# Notebook: a minibinder against a Chitinophaga kinase

## The target and its site

The target was a serine/threonine protein kinase from Chitinophaga, possibly one domain of a longer protein. Kinases of this class transfer phosphate to serine or threonine side chains.

Target sequence: MTENNIICPGCKLHLAYQQLAPSERYNASGECLELFNQLSSRTFAFKHPDFHHQLSVDAYGAQHAGGVSRTVTTVFALIGLYLALEKNYTGRQVQHIHSIIPRQSWEALTPPPAPAGSITVADVLKATTEEELYAAMKKWAQSVWDSWQVYHDWVKEKTAPYI

The site was formed mainly by helices, with a few loop residues at its edges. Phe44, Ala45, Phe76 and Ala77 offered greasy surface, while Asn37, Ser40, Gln95 and Ser99 were polar. Arg25, Arg70, Arg92 and Arg103 brought positive charge, and Glu24 and Asp58 negative charge.

The binder was a 93-residue helical minibinder. Every structure here was modelled, and each verdict on binding was computed from such models, not measured at the bench.

Starting binder sequence: MKLLSYYLEELRYILREYPLSEFEKEFAKDLISFIEDFIKNKYSKEELKKMLKEAREADKEVDENPEDYAFLSYHGIEPLDIYIDAIKQAIKQ

The two are predicted to dock like this:
Amino acid sequence: MTENNIICPGCKLHLAYQQLAPSERYNASGECLELFNQLSSRTFAFKHPDFHHQLSVDAYGAQHAGGVSRTVTTVFALIGLYLALEKNYTGRQVQHIHSIIPRQSWEALTPPPAPAGSITVADVLKATTEEELYAAMKKWAQSVWDSWQVYHDWVKEKTAPYI
Amino acid sequence: MKLLSYYLEELRYILREYPLSEFEKEFAKDLISFIEDFIKNKYSKEELKKMLKEAREADKEVDENPEDYAFLSYHGIEPLDIYIDAIKQAIKQ
Repeated sequence: MTENNIICPGCKLHLAYQQLAPSERYNASGECLELFNQLSSRTFAFKHPDFHHQLSVDAYGAQHAGGVSRTVTTVFALIGLYLALEKNYTGRQVQHIHSIIPRQSWEALTPPPAPAGSITVADVLKATTEEELYAAMKKWAQSVWDSWQVYHDWVKEKTAPYI
Repeated sequence: MKLLSYYLEELRYILREYPLSEFEKEFAKDLISFIEDFIKNKYSKEELKKMLKEAREADKEVDENPEDYAFLSYHGIEPLDIYIDAIKQAIKQ
């Protein structure tokens, strides 16, 4: 008898079904979102002055685009990944840039075929130390960012006025 | 409940440090107050159900107006969602 499983629509992770409602903010099953909440708790408990949590939000948001996810969520996730990975911004610096970008109507994006990226939250959660967790988060974020290569120039262009 | 407390702290940080509109400030202050009261006090199941209904009404407003509430996504927190989950768990106890 195989376990009753669900496949997360965004990252394609196979998870034991726990009757959790799908996310209302991300293209994600509730079981996947629970893993992201576990990761979030660990990143907040770290209290690192660079606010490493922001990288996890941007990686998760970009990996779980489409479906119910709002375009603005995906755009800001991609801007955050660009800033963190290509410009070496801290999470607080990313937040600052997010806060100064004017409210506007963003064009709809076409996400890469799911899964966006080869690494998932489940892989990141295997890390046992804070140092290993952050290193795993960076690899996860890079994997997601690479899957969005078609939009790299577009993201750079939209971000340029604010850096 | 640890995540809710972390989001409460981050929401306070956002209110202090970032250029929120008056609308966004009012929403943040109200949400901070609701979360603080939930954490500080004990409530009956009937009181919790009323709190849940009110939180779900706020959540519907957020869902219907994503551009107005995008500032939370900008800062990487989901305080209303986690607040709702915390109330649901408290009702089950």

## Helix 3, helix 1 and the loop after it

Trial 1 tested E64D, on helix 3 of the binder. Carrying it, the binder was predicted to attach to the target with equal firmness, and the parent sequence stayed unchanged. Neither Glu64 nor Asp64 held a steady contact with the target. The swap kept the negative charge and shortened the side chain slightly, which probably mattered little at a position without a partner. Elsewhere, binder Ala70 lost its contact with target Val72.

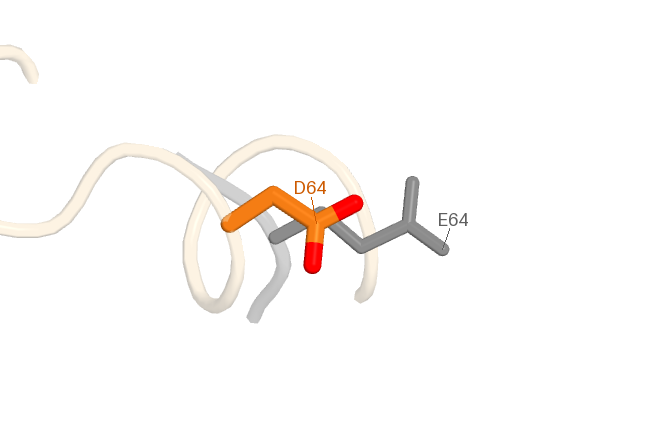
E64D in close-up, with the old side chain in gray and the new one in orange; no target residue, which would be blue, lies close enough to be drawn. Here and below, any dashes link polar atoms that lie close in one sampled model; the text follows the consensus of the predictions, so the two can differ.

Trial 2 tested Y7H, on helix 1. It seemed from the predictions that this variant would bind about as strongly as the parent sequence, which was kept. Tyr7 had rested against target Phe44, and His7 did the same. Both side chains are aromatic, which may be why the exchange was tolerated. A salt bridge between binder Asp68 and target Arg103 disappeared without a visible penalty.

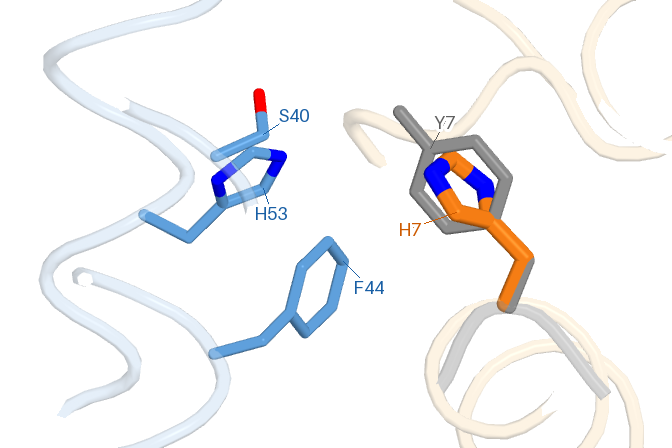
Y7H in close-up, with target residues Ser40, Phe44 and His53.

Trial 3 tested P19Y, in the loop after helix 1. The binder carrying it was predicted to underperform the parent sequence, so the substitution was dropped. Pro19 had only grazed target Ser99, whereas Tyr19 lay against Ile100. Binder Gly76 gained a backbone hydrogen bond to Tyr26, but Glu10 and Tyr18 both lost hydrogen bonds to Gln95, and Tyr74 lost its backbone hydrogen bond to His98. The bulkier side chain may have disturbed these neighbours.

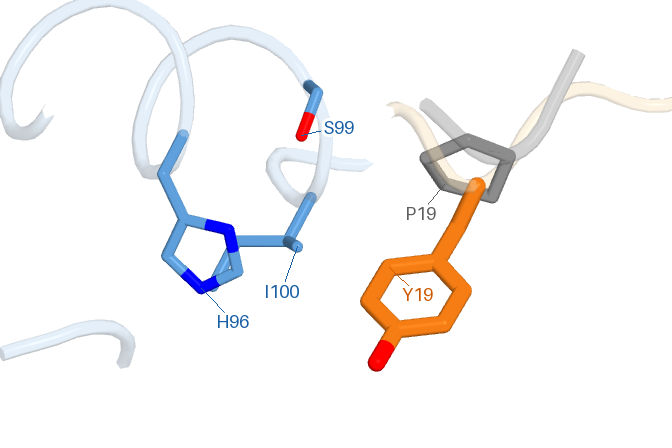
P19Y in close-up, with target residues His96, Ser99 and Ile100.

Trial 4 tested Y6R, on helix 1. The predicted outcome was a large loss of binding to the target, and the parent sequence stood. Tyr6 had nestled against target Phe44 and Ala45; Arg6 kept only the Phe44 contact. A likely reason is that a charged side chain suited this greasy patch poorly.

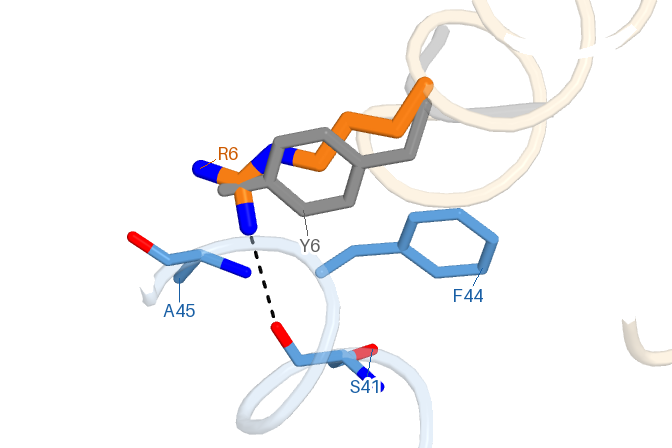
Y6R in close-up, with target residues Ser41, Phe44 and Ala45.

Trial 5 tested D63Y, on helix 3. In terms of predicted binding, it was neither a gain nor a loss relative to the parent sequence, and it was not adopted. Asp63 had formed salt bridges with target Arg25 and Arg70, though it also sat near the like-charged Glu24. Tyr63 gave up those charge pairs, but its side chain reached the backbone of Val68 by a hydrogen bond and lay against Arg70. The backbone hydrogen bond from position 63 to Arg70 survived. These new contacts may have offset the lost salt bridges.

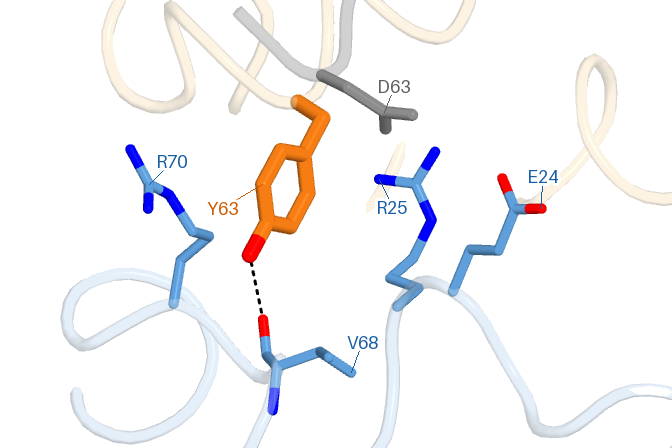
D63Y in close-up, with target residues Glu24, Arg25, Val68 and Arg70.

## The far end of helix 4 and the start of helix 1

Trial 6 tested I84K, on helix 4. For binding to the target, it was predicted to be beneficial, and it was carried forward into the parent sequence. Ile84 had no steady contact with the target. Lys84 formed a salt bridge with target Glu24 and a hydrogen bond to the backbone of Pro22. The pairing of opposite charges is a plausible source of the gain. Other contacts moved too: binder Asp59 gained a salt bridge with Arg70, while Asp68 lost its own with Arg103.

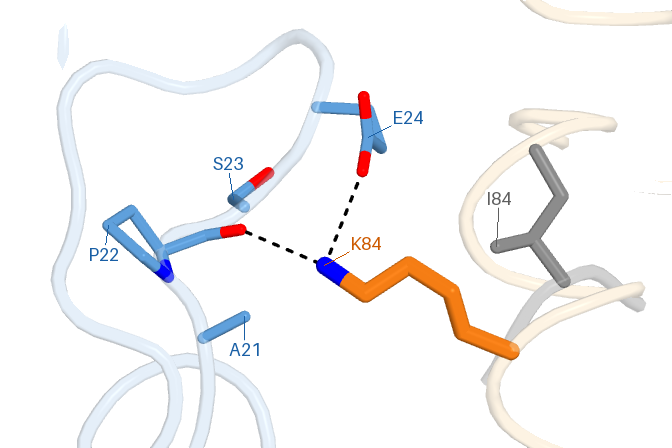
I84K in close-up, the old binder laid onto the new pose, with target residues Ala21, Pro22, Ser23 and Glu24.

Trial 7 tested L3A, near the start of helix 1. Carrying it, the binder was predicted to attach to the target far less firmly, so Leu3 was retained. Leu3 had covered target Asn37, Ser40 and Phe44; Ala3 held no steady contact. Its side chain was probably too small to fill the space. Binder Tyr6 also lost touch with Ser41, and Asp81 lost a hydrogen bond to Ser23.

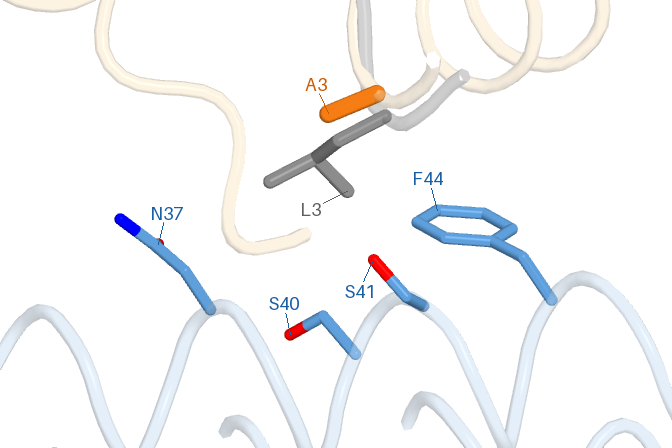
L3A in close-up, with target residues Asn37, Ser40, Ser41 and Phe44.

Trial 8 tested I77S, on helix 4. It seemed from the predictions that this variant would bind more strongly than the parent sequence, and it was carried forward alongside I84K. Ile77 had no steady contact, while Ser77 lay against target Arg25. A small polar side chain may simply fit better than a greasy one beside that charge. Tyr7 also gained a hydrogen bond to His53, but Asp63 lost its salt bridge with Arg25, so the contacts explain the gain only in part.

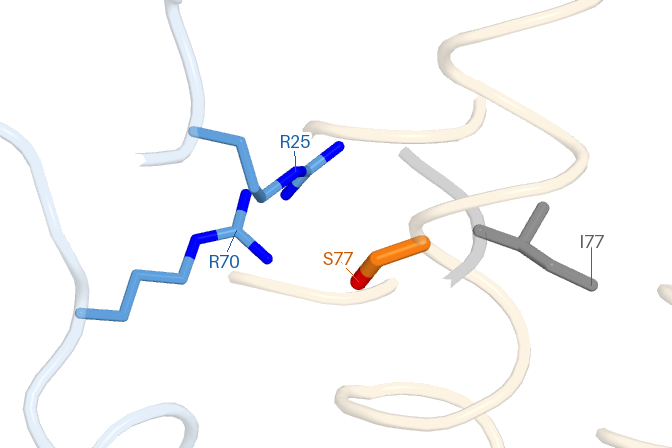
I77S in close-up, with target residues Arg25 and Arg70.

Trial 9 tested L3S, returning to helix 1. The binder carrying it was predicted to underperform the parent sequence by a wide margin, and Leu3 stayed. Leu3 was still resting on target Asn37, Ser40 and Phe44. With Ser3, the model did not settle on a placement reliable enough for contacts to be read. Serine is smaller and more polar than leucine, so lost greasy packing is a reasonable suspicion, though no contact could confirm it.

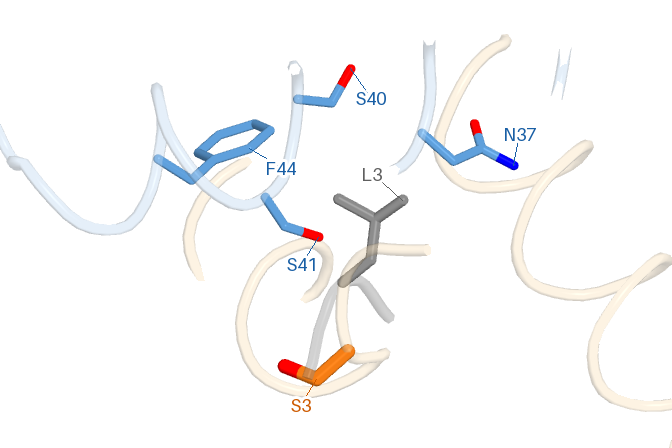
L3S in close-up, the variant laid onto the earlier design's pose, with target residues Asn37, Ser40, Ser41 and Phe44.

## The loop before helix 4, and the faces around it

Trial 10 tested A70Y, in the loop leading to helix 4. The predicted outcome was no real change in binding to the target, and Ala70 was kept. Ala70 had touched only target Arg103. Tyr70 spread over Val72, Phe76, Pro102 and Arg103 and formed a hydrogen bond with Trp106. The contacts do not explain why so much added surface brought no gain.

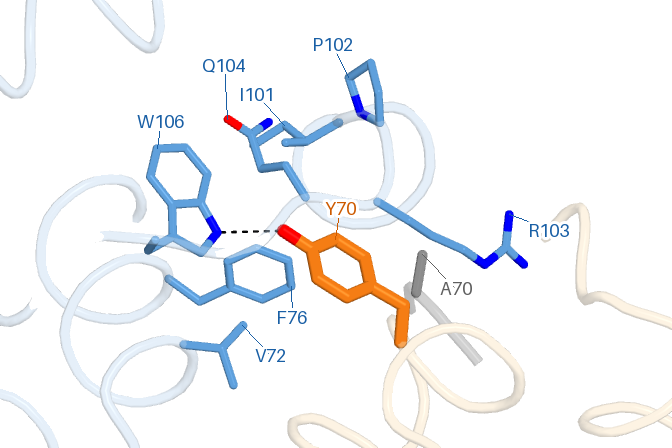
A70Y in close-up, with target residues Val72, Phe76, Ile101, Pro102, Arg103, Gln104 and Trp106.

Trial 11 tested Y6F, on helix 1. In terms of predicted binding, it was neither a gain nor a loss relative to the parent sequence, which was left alone. Tyr6 had touched target Ser41, Phe44 and Ala45; Phe6 kept the last two. The aromatic ring therefore seemed to matter more than the hydroxyl. Binder Glu9 also picked up a salt bridge with Lys47.

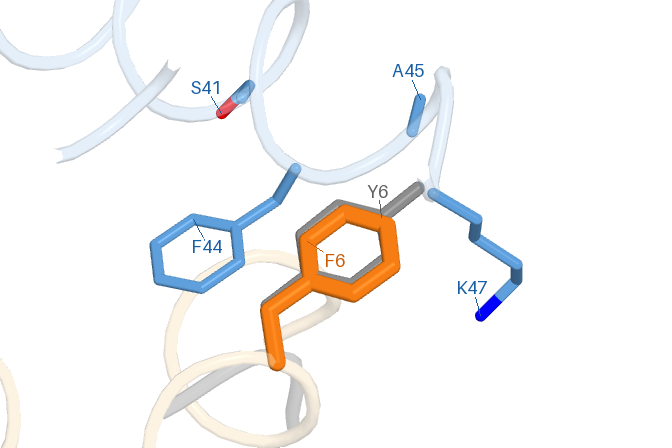
Y6F in close-up, with target residues Ser41, Phe44, Ala45 and Lys47.

Trial 12 tested Y74E, on helix 4. For binding to the target, it was predicted to be harmful, and Tyr74 remained. Tyr74 had formed a hydrogen bond with target Asp58 and packed against Thr73, Phe76, Ala77 and His98. Glu74 kept only the Phe76 contact and placed its negative charge near that of Asp58. Lost aromatic packing and charge repulsion could both have contributed.

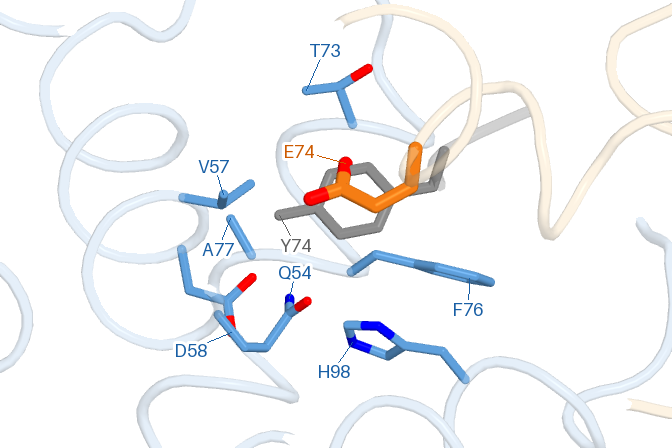
Y74E in close-up, with target residues Gln54, Val57, Asp58, Thr73, Phe76, Ala77 and His98.

Trial 13 tested P66E, in the loop after helix 3. Carrying it, the binder was predicted to attach with equal firmness, and the parent sequence was unchanged. Pro66 had made only glancing contact with target Arg103; Glu66 made similarly light contact with Arg70, Thr71 and Val72. One weak set of contacts replaced another, which fits the flat result.

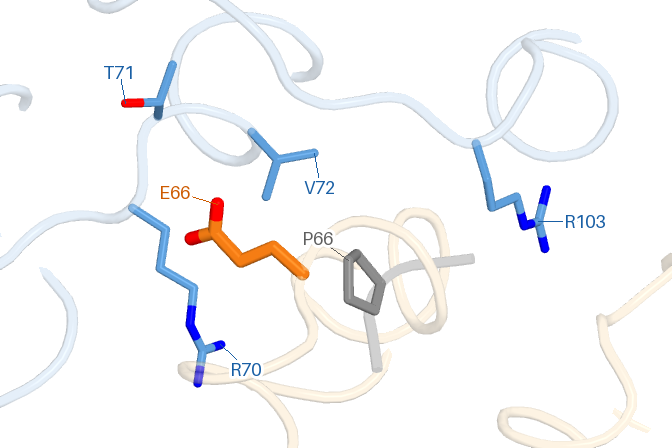
P66E in close-up, with target residues Arg70, Thr71, Val72 and Arg103.

Trial 14 tested E67D, one residue further along. It seemed from the predictions that this variant would bind about as strongly as the parent sequence, so Glu67 was kept. Glu67 had brushed target Arg103. Asp67 lay against Gln104 and Ser105 and formed hydrogen bonds with Ser105, including one to its backbone. Why these extra contacts added nothing is not clear from the model.

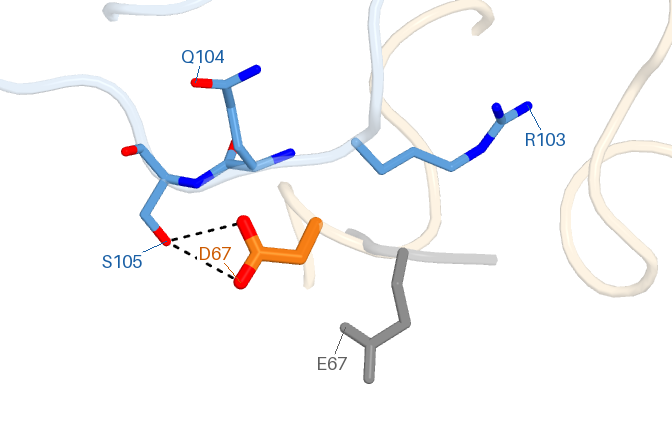
E67D in close-up, with target residues Arg103, Gln104 and Ser105.

## Helices 3 and 4 beside the arginines and Ser99

Trial 15 tested S77D, on helix 4. The binder carrying it was predicted to match the parent sequence, and Ser77 stayed. Ser77 had rested against target Arg25. Asp77 kept that contact and added salt bridges with Arg25 and Arg70. The new charge pairs may have cost about as much to form as they returned, since charged groups must shed water to meet.

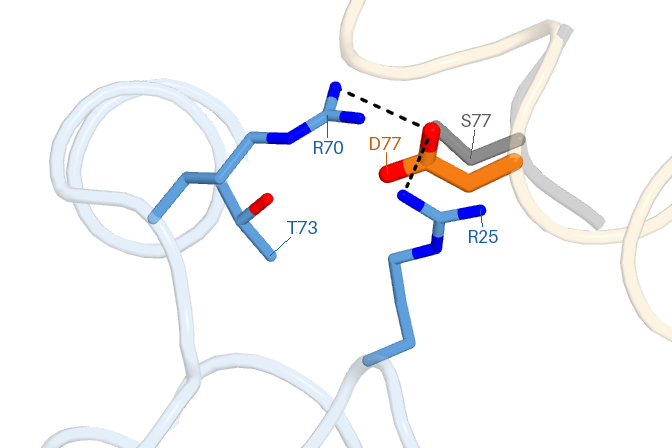
S77D in close-up, with target residues Arg25, Arg70 and Thr73.

Trial 16 tested D63N, on helix 3. The predicted outcome was no real change in binding to the target, and Asp63 was kept. Its salt bridge with target Arg70 became a hydrogen bond from Asn63 to the same residue. Keeping a polar link to Arg70 was apparently enough.

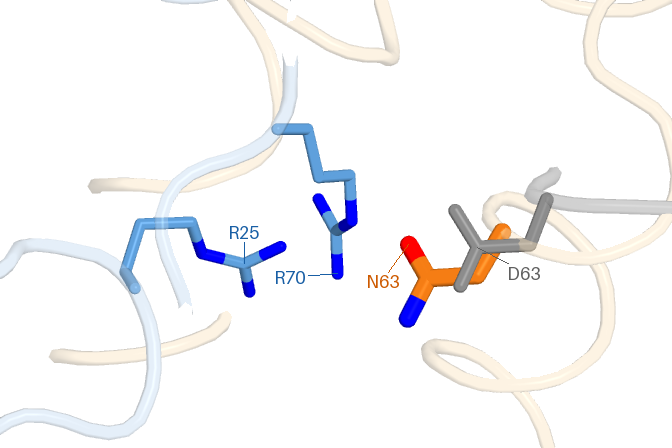
D63N in close-up, with target residues Arg25 and Arg70.

Trial 17 tested F71Q, on helix 4. In terms of predicted binding, it was a step backward from the parent sequence, and Phe71 was retained. Phe71 had packed against target His98 and Ser99. Gln71 lost His98, though it stayed against Ser99 and its side chain formed a hydrogen bond to that residue's backbone. The polar link probably did not replace the aromatic packing. Contacts from Glu10 to Phe44 and from Tyr18 to Gln95 were lost as well.

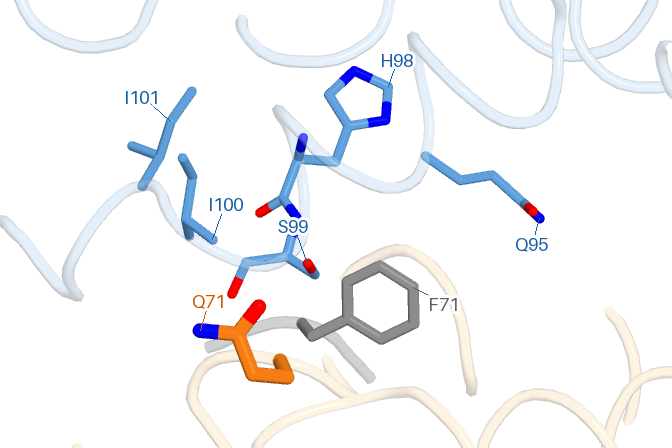
F71Q in close-up, with target residues Gln95, His98, Ser99, Ile100 and Ile101.

## The assembled interface

The best design overall was the starting binder with I84K + I77S, and it was predicted to bind far better than the start.

Final binder sequence: MKLLSYYLEELRYILREYPLSEFEKEFAKDLISFIEDFIKNKYSKEELKKMLKEAREADKEVDENPEDYAFLSYHGSEPLDIYKDAIKQAIKQ

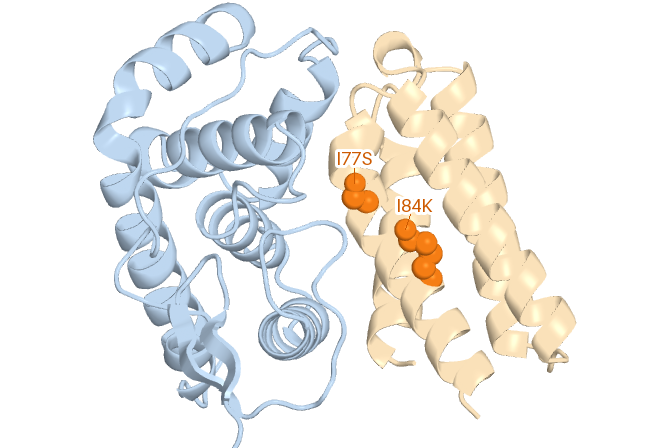
The whole final complex, with the target in pale blue, the binder in pale orange, and the side chains that differ from the start as orange spheres.

## What this target wants from a binder

The predictions favor a greasy, well-filled contact along helix 1. Position 3 needs leucine's bulk against Asn37, Ser40 and Phe44, since both alanine and serine fared far worse. Position 6 wants an aromatic ring against Phe44 and Ala45: phenylalanine served as well as tyrosine, and arginine did badly. Position 7 accepted either tyrosine or histidine.

On helix 4, the predictions favor aromatic side chains at positions 71 and 74, facing His98 and, for Tyr74, also Phe76 and Ala77. A polar or acidic replacement there was expected to weaken binding. At the Glu24 edge, lysine at position 84 was preferred to isoleucine. Beside Arg25, serine at position 77 was preferred to isoleucine, and aspartate did no better than serine.

Positions 63, 64, 66, 67 and 70 tolerated the changes tried, so they offer freedom more than leverage. Position 19 is better left as proline than filled with tyrosine. The things to avoid are charge in the greasy patch near Phe44, negative charge beside Asp58, and bulk that may disturb the contacts with Gln95. Extra contacts alone are a poor guide, as positions 67, 70 and 77 showed. Glu10, Asp81 and Lys88 also formed salt bridges in the final model, but they were never varied, so their importance remains untested.